User: The target is a DUF4224 domain-containing protein from Pseudomonas: MEAEILSDDELADLTGYKHRAHQRKWLKDRNWVFIESRGGRPLVGRMFARMKLGMVSPTIADPNPPPTRPAWTPDYSRVN

The starting design is a 72-residue minibinder: SPLEEAMMAASMISLIRWVLNNLSDDDMTDATVKNMERYVDMMERLAPGKAKEFRARIEERKARRAAKKAAQ

Modelled complex:
Amino acid sequence: MEAEILSDDELADLTGYKHRAHQRKWLKDRNWVFIESRGGRPLVGRMFARMKLGMVSPTIADPNPPPTRPAWTPDYSRVN
Amino acid sequence: SPLEEAMMAASMISLIRWVLNNLSDDDMTDATVKNMERYVDMMERLAPGKAKEFRARIEERKARRAAKKAAQ
């Protein structure tokens, strides 16, 4: 049973940042739409995230596999 | 493409509807309401009729919160 909103850990994996202000900037720079809630937390819909990633990657266009190449953008956590 | 835009609009509608249905009155702070209004403004180009509907729902949540504050 998946949550409707991305978790803090999922946001960190997606954006490469643990801090909310940096996460919001990452999302805004890429024209992601989200709702900023109490404490500056970006509320990002899980279905929106999958659609957005699928619009720029083949993983969502493929009905079987989850995103195996999640970031076409900064991979700060993997290469640095 | 018209299909991608329709799916995008549906996804945006799904999120704002969920927030309006699930966020508590205490969580509907002035700042969060302002951010929801900005989110609906971004939706306007894709789904103007829905944007009007959600603005009305946001106003209802604002009024409910204001009534609770006045009663505390």

How does it sit on the target?

Model: The structures and the effects of sequence changes are all computed predictions, not measurements. The binder uses two helices and the loop between them. On its first helix, Met7 meets target Met51, Met8 and Ser11 meet target Phe48, and Met12 meets target Val33. Further along, Leu15 lies against target Ile35 and Gly45, Trp18 against target Glu4 and Ile5, and Val19 against target Ile35.

In the binder's loop, Asp27 forms a salt bridge with target Arg38. On its second helix, Thr32 and Asn35 hydrogen-bond to the target backbone at Arg38 and Glu36 respectively, Tyr39 covers target Val33, Phe34 and Ile35, and Met42 touches target Val33.

User: Taking the best design so far as the parent sequence, is the Val19Leu variant a stronger binder?

Model: No, it is predicted to be far weaker. Binder Val19 rests on Ile35 in a target strand, and with leucine the binder has no reliable placement. Both side chains are hydrophobic, so leucine's extra length or different branching may be the problem.

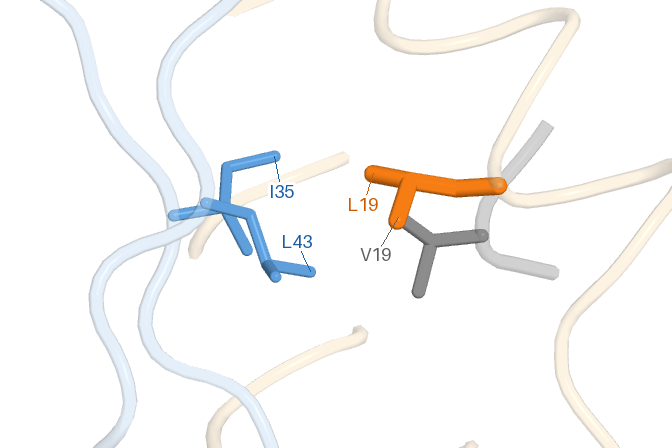
Val19Leu near target Ile35 and Leu43, with the old side chain gray, the new one orange and target residues blue. Each close-up shows one of several predicted models, with close polar atoms joined by dashes; some don't hold up in repeat predictions, and the text doesn't count them.

User: If we introduce Glu4Leu into the binder, should we expect it to improve?

Model: Yes, a large improvement is expected, and this becomes the parent sequence. Binder Glu4 has no lasting contact, whereas leucine reaches target Met55, plausibly extending the hydrophobic interface. Binder Met7 also reaches that methionine, Leu15 gains target Phe34, and Asp27 adds a backbone-to-backbone hydrogen bond with target Arg38, while Met42 leaves target Val33.

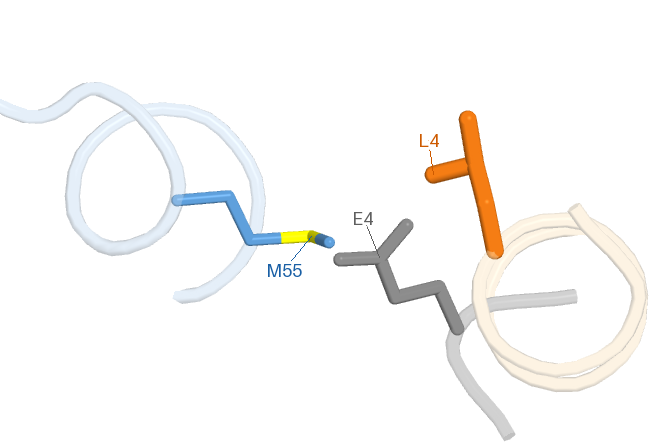
Glu4Leu beside target Met55.

User: Could you check whether Met8Phe gives the target a stronger partner than the parent sequence?

Model: The prediction is an equivalent partner, so Met8 stays. In the parent sequence it touches target Val33 and Phe48, while phenylalanine keeps only Val33. Binder Ser11 gains contact with target Val33, and Asp27 with target Arg38, which may offset the loss.

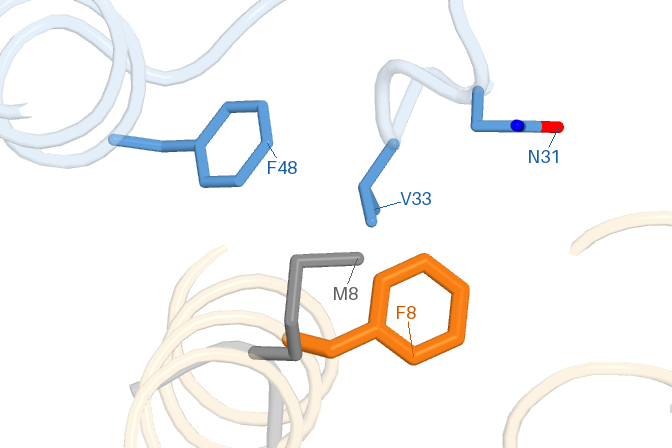
Met8Phe with target Asn31, Val33 and Phe48.

User: Is the Trp18His variant a weaker or stronger partner for the target?

Model: Much weaker, by prediction. Binder Trp18 lies against target Glu4 and Ile5 and hydrogen-bonds to that glutamate. With histidine, no dependable complex emerges. Histidine can also donate a hydrogen bond, so its smaller, more polar ring may lack the necessary reach or surface.

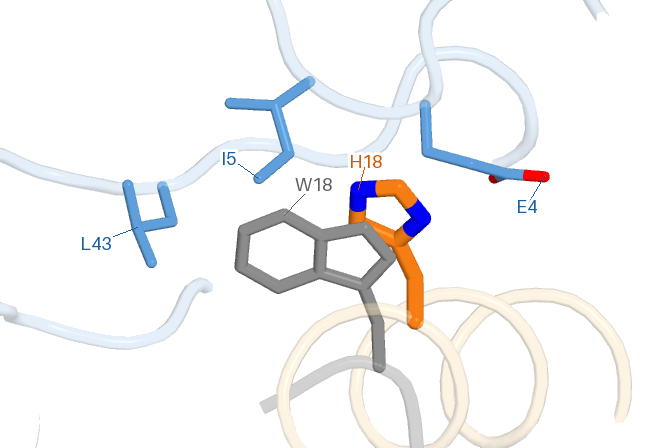
Trp18His with target Glu4, Ile5 and Leu43.

User: How does the variant with Asp26Val and Tyr39Phe stack up against the parent sequence?

Model: Far behind it in predicted binding. In the binder's loop, Val26 leans on target Arg38, which Asp26 only grazes. Phe39 keeps tyrosine's contacts with target Val33, Phe34 and Ile35 but has no hydroxyl to bond to the Phe34 backbone. The loop gains further contacts with target Ser37 and Arg38, while Met12 loses target Val33 and Leu15 loses target Phe34 and Leu43. Poorer seating of the first helix may be the cost, but neither replacement can be blamed alone.

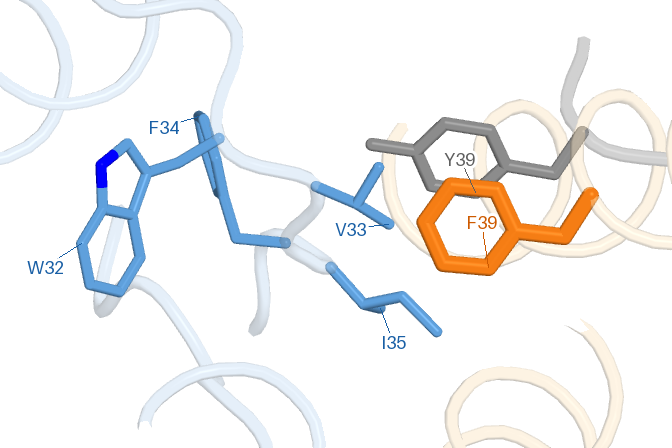
Tyr39Phe with target Trp32, Val33, Phe34 and Ile35.

User: Is the Asp27Lys variant a stronger binder?

Model: No, it is predicted to bind about as well, and Asp27 stays. Lysine gives up the salt bridge with target Arg38 but keeps the backbone hydrogen bond and lies along the arginine, as binder Thr29 now does too. Tolerance of a charge reversal suggests that the salt bridge is dispensable.

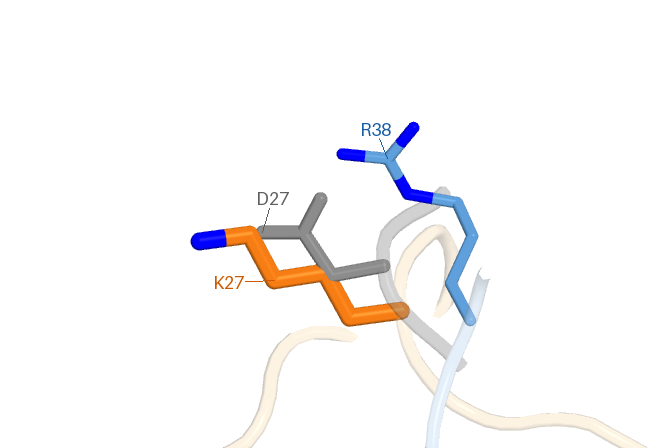
Asp27Lys beside target Arg38.

User: If we introduce Leu15Phe and Trp18Ser, should we expect the binder to improve?

Model: No, expect a steep decline. Binder Leu15 sits among target Val33, Phe34, Ile35 and Leu43, while Trp18 covers target Glu4 and Ile5. The variant cannot be placed with confidence. It adds bulk at one site and removes a broad ring at the other, and either could be responsible.

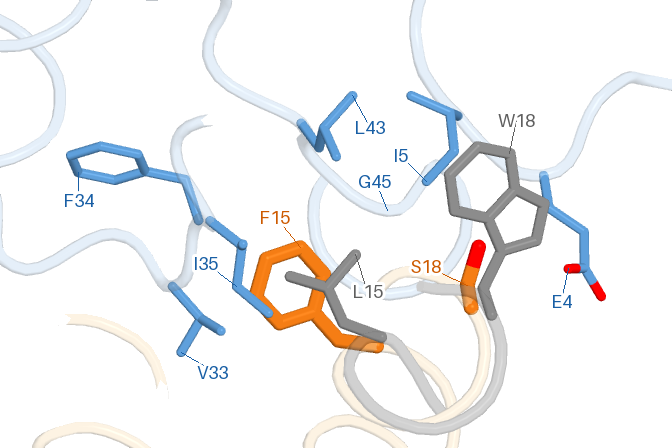
Leu15Phe and Trp18Ser laid onto the parent's pose, with target Glu4, Ile5, Val33, Phe34, Ile35 and Leu43.

User: Could you check whether Leu15Phe alone gives the target a stronger partner?

Model: It gives a far weaker one in the prediction. Even with binder Trp18 present, leucine's contacts give way to an uncertain placement. The rigid aromatic ring probably fits poorly between target Val33, Ile35 and Leu43.

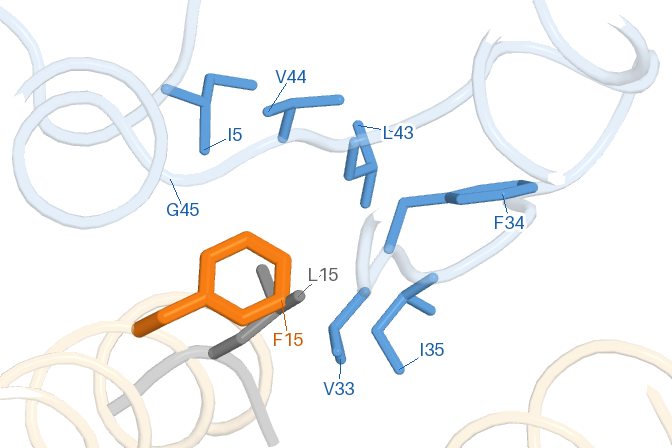
Leu15Phe among target Val33, Phe34, Ile35, Leu43 and Gly45.

User: Is the Leu15Ala variant a weaker or stronger partner?

Model: Far weaker, it appears from the modelling. Again there is no trustworthy bound arrangement. Alanine's methyl group probably leaves the hydrophobic site underfilled, which, together with the phenylalanine result, suggests a need for leucine's size and shape.

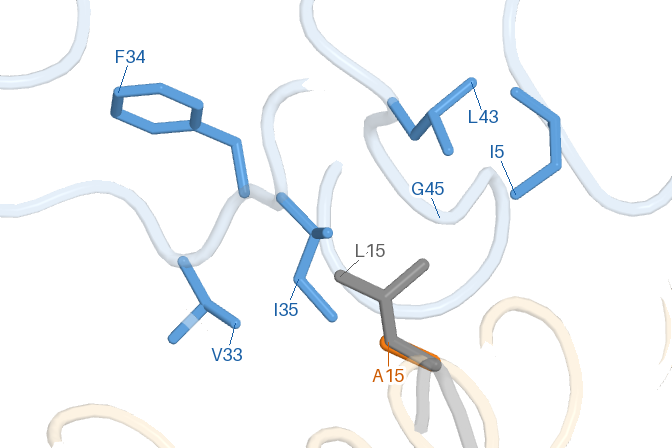
Leu15Ala laid onto the parent's pose, with target Val33, Phe34, Ile35 and Leu43.

User: How does the Asp27Trp variant compare with the parent sequence on binding?

Model: Roughly level, as computed, so it is not carried forward. Like lysine, tryptophan loses the salt bridge, rests against target Arg38 and keeps the backbone hydrogen bond, with binder Thr29 also meeting the arginine. A bond between backbones needs no particular side chain, which may explain the tolerance.

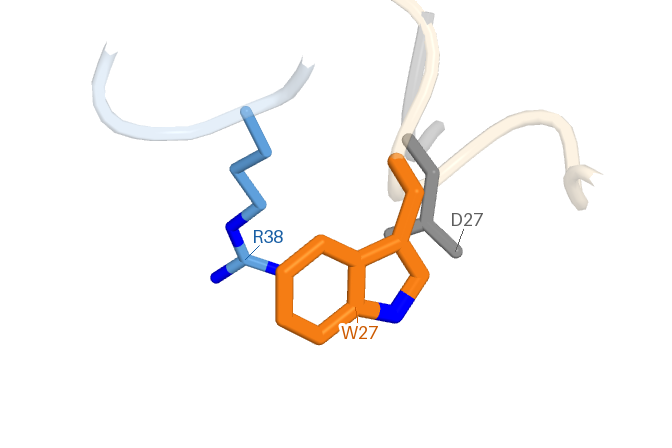
Asp27Trp beside target Arg38.

User: Is the Asn35Asp variant a stronger binder?

Model: Yes, it is predicted to be stronger, and it becomes the parent sequence. On the binder's second helix, aspartate keeps asparagine's contact with target Ile35 and its hydrogen bond to the backbone of target Glu36. It also brings a negative charge near that glutamate, which is normally unfavorable, so the contacts do not explain the gain.

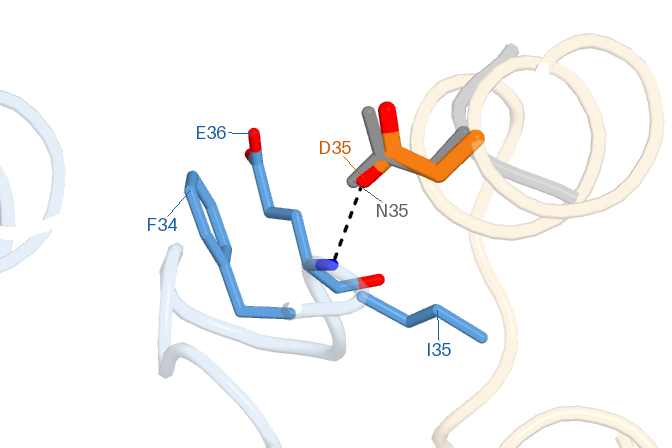
Asn35Asp with target Phe34, Ile35 and Glu36.

User: If we introduce Trp18Arg, should we expect an improvement?

Model: No, expect a large decline. Binder Trp18 covers target Glu4 and Ile5, whereas the arginine variant finds no convincing position. Arginine could in principle pair with the glutamate, but its flexible, charged side chain is probably a poor substitute for a broad ring against the isoleucine.

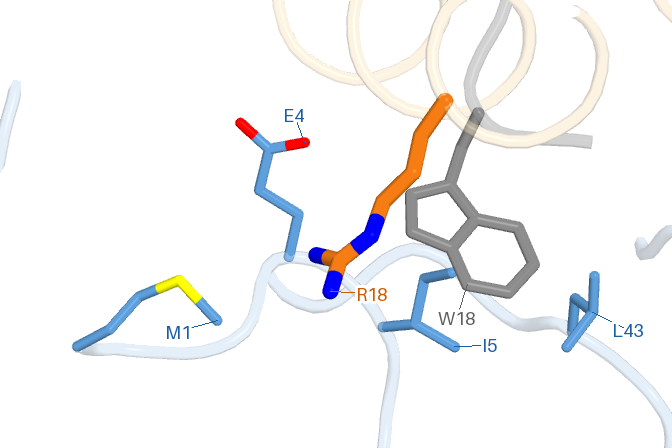
Trp18Arg with target Met1, Glu4, Ile5 and Leu43.

User: Could you check whether Ser11Asp with Leu15Tyr gives the target a stronger partner?

Model: The modelled partner is much weaker. Binder Ser11 faces target Val33 and Phe48, and Leu15 occupies the neighboring hydrophobic site. With both replaced, the binding geometry is unresolved. A charge against nonpolar residues and an oversized ring are both plausible causes.

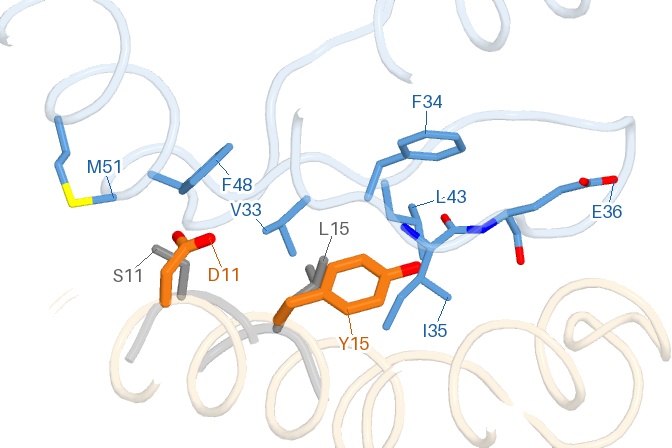
Ser11Asp and Leu15Tyr laid onto the parent's pose, with target Val33, Ile35, Leu43 and Phe48.

User: Is the variant with Ala31Gly and Met36Gln a weaker or stronger partner?

Model: Much weaker, the prediction suggests. Binder Ala31 touches target Glu36, which glycine hardly reaches, while Gln36 meets target Ile35 more fully than methionine does. Binder Leu23 gains target Ser37, and Thr29 hydrogen-bonds to target Glu36. These contacts do not readily explain the decline, though glycine may destabilize the second helix, or glutamine may be too polar beside isoleucine.

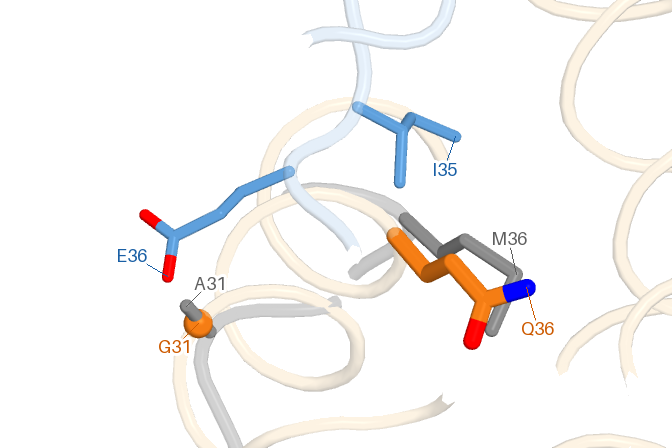
Ala31Gly and Met36Gln with target Ile35 and Glu36.

User: How does the variant with Ala10Lys and Tyr39Glu stack up?

Model: About level in predicted binding, so the parent sequence stands. Binder Lys10 reaches target Met47, where alanine has no regular partner. Glu39 keeps only target Val33, giving up tyrosine's other contacts and its hydrogen bond. The binder also shifts, gaining contacts at target Met47, Met51 and Ser37 and losing some at Met55 and Val33. Compensation is possible, so Tyr39Glu alone is not necessarily harmless.

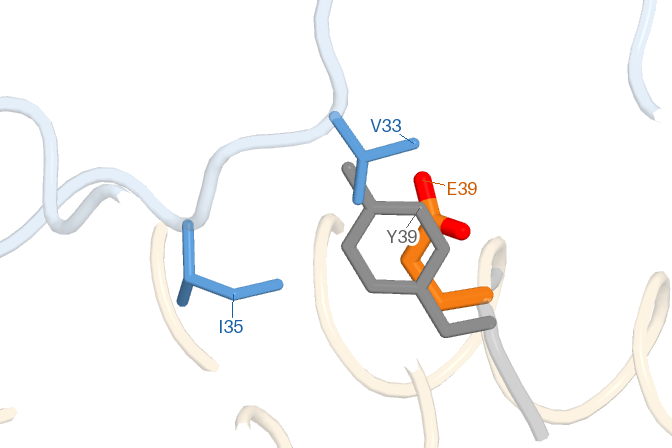
Tyr39Glu with target Val33 and Ile35, the parent binder laid onto the new pose.

User: Is the variant with Ser11Ala and Ala47Ser a stronger binder?

Model: Yes, stronger by prediction, and both replacements enter the parent sequence. Binder Ala11 touches target Val33 and Phe48 just as serine does, while binder position 47, in a loop, has no persistent target contact either way. Alanine favors helices and suits nonpolar neighbors, which is a plausible explanation, although its effect is not separated from that of Ser47.

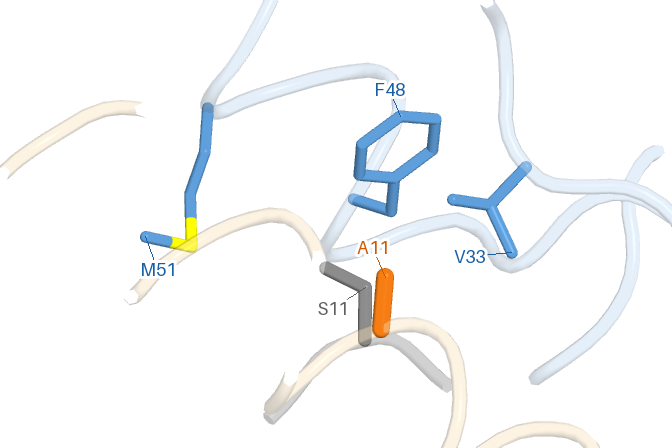
Ser11Ala with target Val33, Phe48 and Met51.

User: If we introduce Thr32Ile, should we expect the binder to improve?

Model: No, expect a sharp decline. Binder Thr32 touches target Ile35 and, in this parent sequence, hydrogen-bonds to the backbone of target Glu36. Isoleucine touches target Ile35 and Ser37 but loses that bond. Although binder Asp26 gains a hydrogen bond to target Arg38, Trp18 loses its bond to target Glu4, Val19 leaves target Ile35, and Leu23 leaves target Leu43. Exchanging a hydroxyl for nonpolar bulk seems to disturb the wider fit.

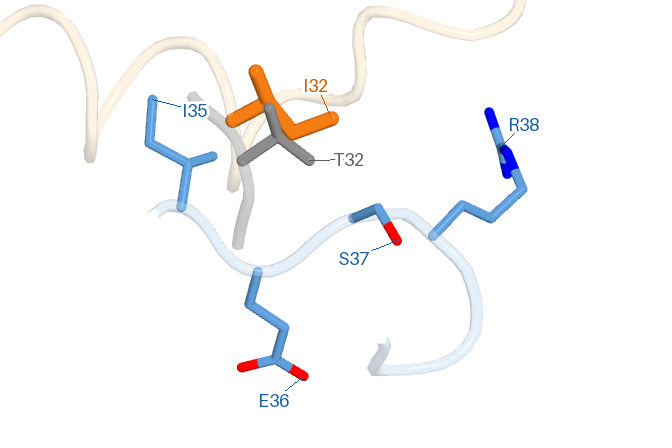
Thr32Ile with target Ile35, Glu36, Ser37 and Arg38.

User: Could you check whether Met7Ile with Leu15Tyr gives the target a stronger partner?

Model: A far weaker one is predicted. Binder Met7 touches target Phe48, Met51 and Met55, and isoleucine holds none of them. Tyr15 spreads across target Ala3, Ile5, Val33, Ile35, Gly45 and Phe48 and hydrogen-bonds to the target backbone at Ile35 and Leu43. Despite some gains elsewhere, binder Met8 and Ala11 lose target Val33, and Trp18 loses its hydrogen bond. Either replacement may unsettle the first helix, and a richly connected side chain does not guarantee a better design.

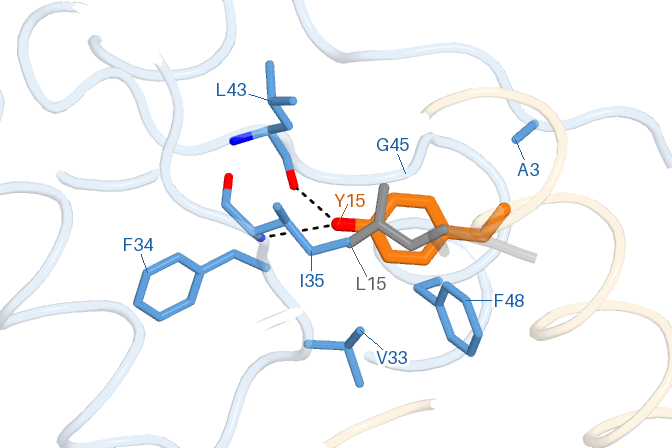
Leu15Tyr with target Ala3, Val33, Ile35, Leu43, Gly45 and Phe48.

User: Is the variant with Met12Tyr and Leu23Gly a weaker or stronger partner?

Model: Weaker, according to the prediction. Binder Tyr12 keeps methionine's contact with target Val33, but Gly23 loses leucine's contact with target Leu43. Binder Asp27 also loses its backbone hydrogen bond and packing with target Arg38. Glycine may loosen the loop, though tyrosine could contribute too.

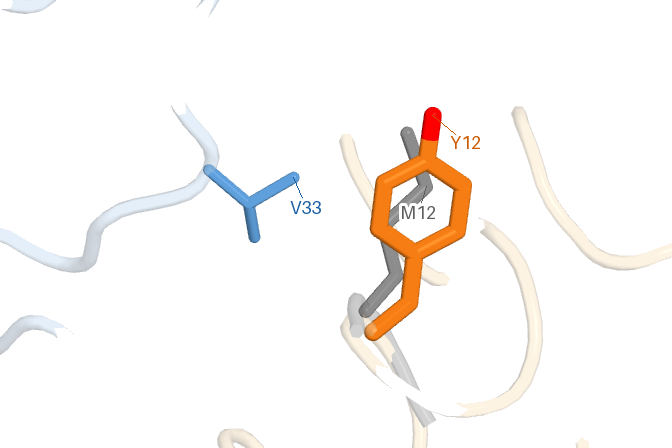
Met12Tyr beside target Val33.

User: Which design comes out best overall?

Model: The one carrying Glu4Leu, Ser11Ala, Asn35Asp and Ala47Ser: SPLLEAMMAAAMISLIRWVLNNLSDDDMTDATVKDMERYVDMMERLSPGKAKEFRARIEERKARRAAKKAAQ

It is predicted to bind far better than the starting design, with a confidently modelled interface. In this complex, binder Leu3 and Met7 touch target Met55 and Leu4 does not, so the benefit of Glu4Leu may not depend on a direct contact.

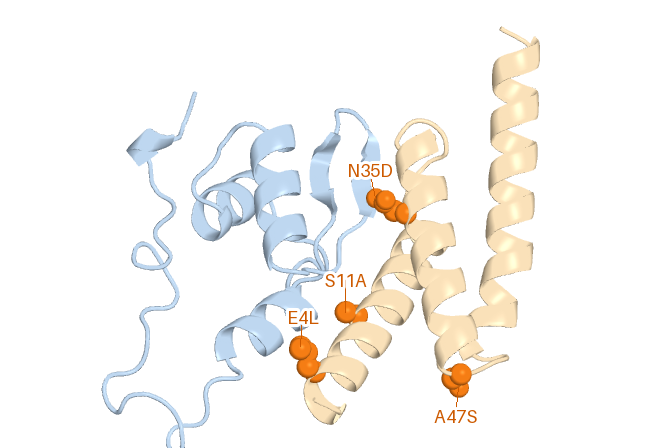
The final complex, with the target pale blue, the binder pale orange and side chains that differ from the start as orange spheres.

User: What does this target want from a binder?

Model: The predictions favor a closely fitted hydrophobic face on the binder's first helix. That means leucine at 15 against target Val33, Phe34, Ile35 and Leu43, tryptophan at 18 against target Glu4 and Ile5, and compact valine at 19 against target Ile35. They also favor leucine over glutamate at binder position 4. The best design has Met7 against target Phe48, Met51 and Met55, and a small Ala11 against target Val33 and Phe48, though neither is tested alone.

Along the target strand, the predictions favor hydrogen bonds to the Glu36 backbone from binder Thr32 and Asp35, and a loop that keeps its backbone bond to target Arg38. The side chain at binder position 27 can vary widely, and position 8 accepts phenylalanine.

They argue against aromatic or very small residues at binder position 15, histidine or arginine at 18, leucine at 19 and isoleucine at 32. Glycine at 23 or 31 and a charge at 11 also deserve caution, although that evidence comes only from paired replacements.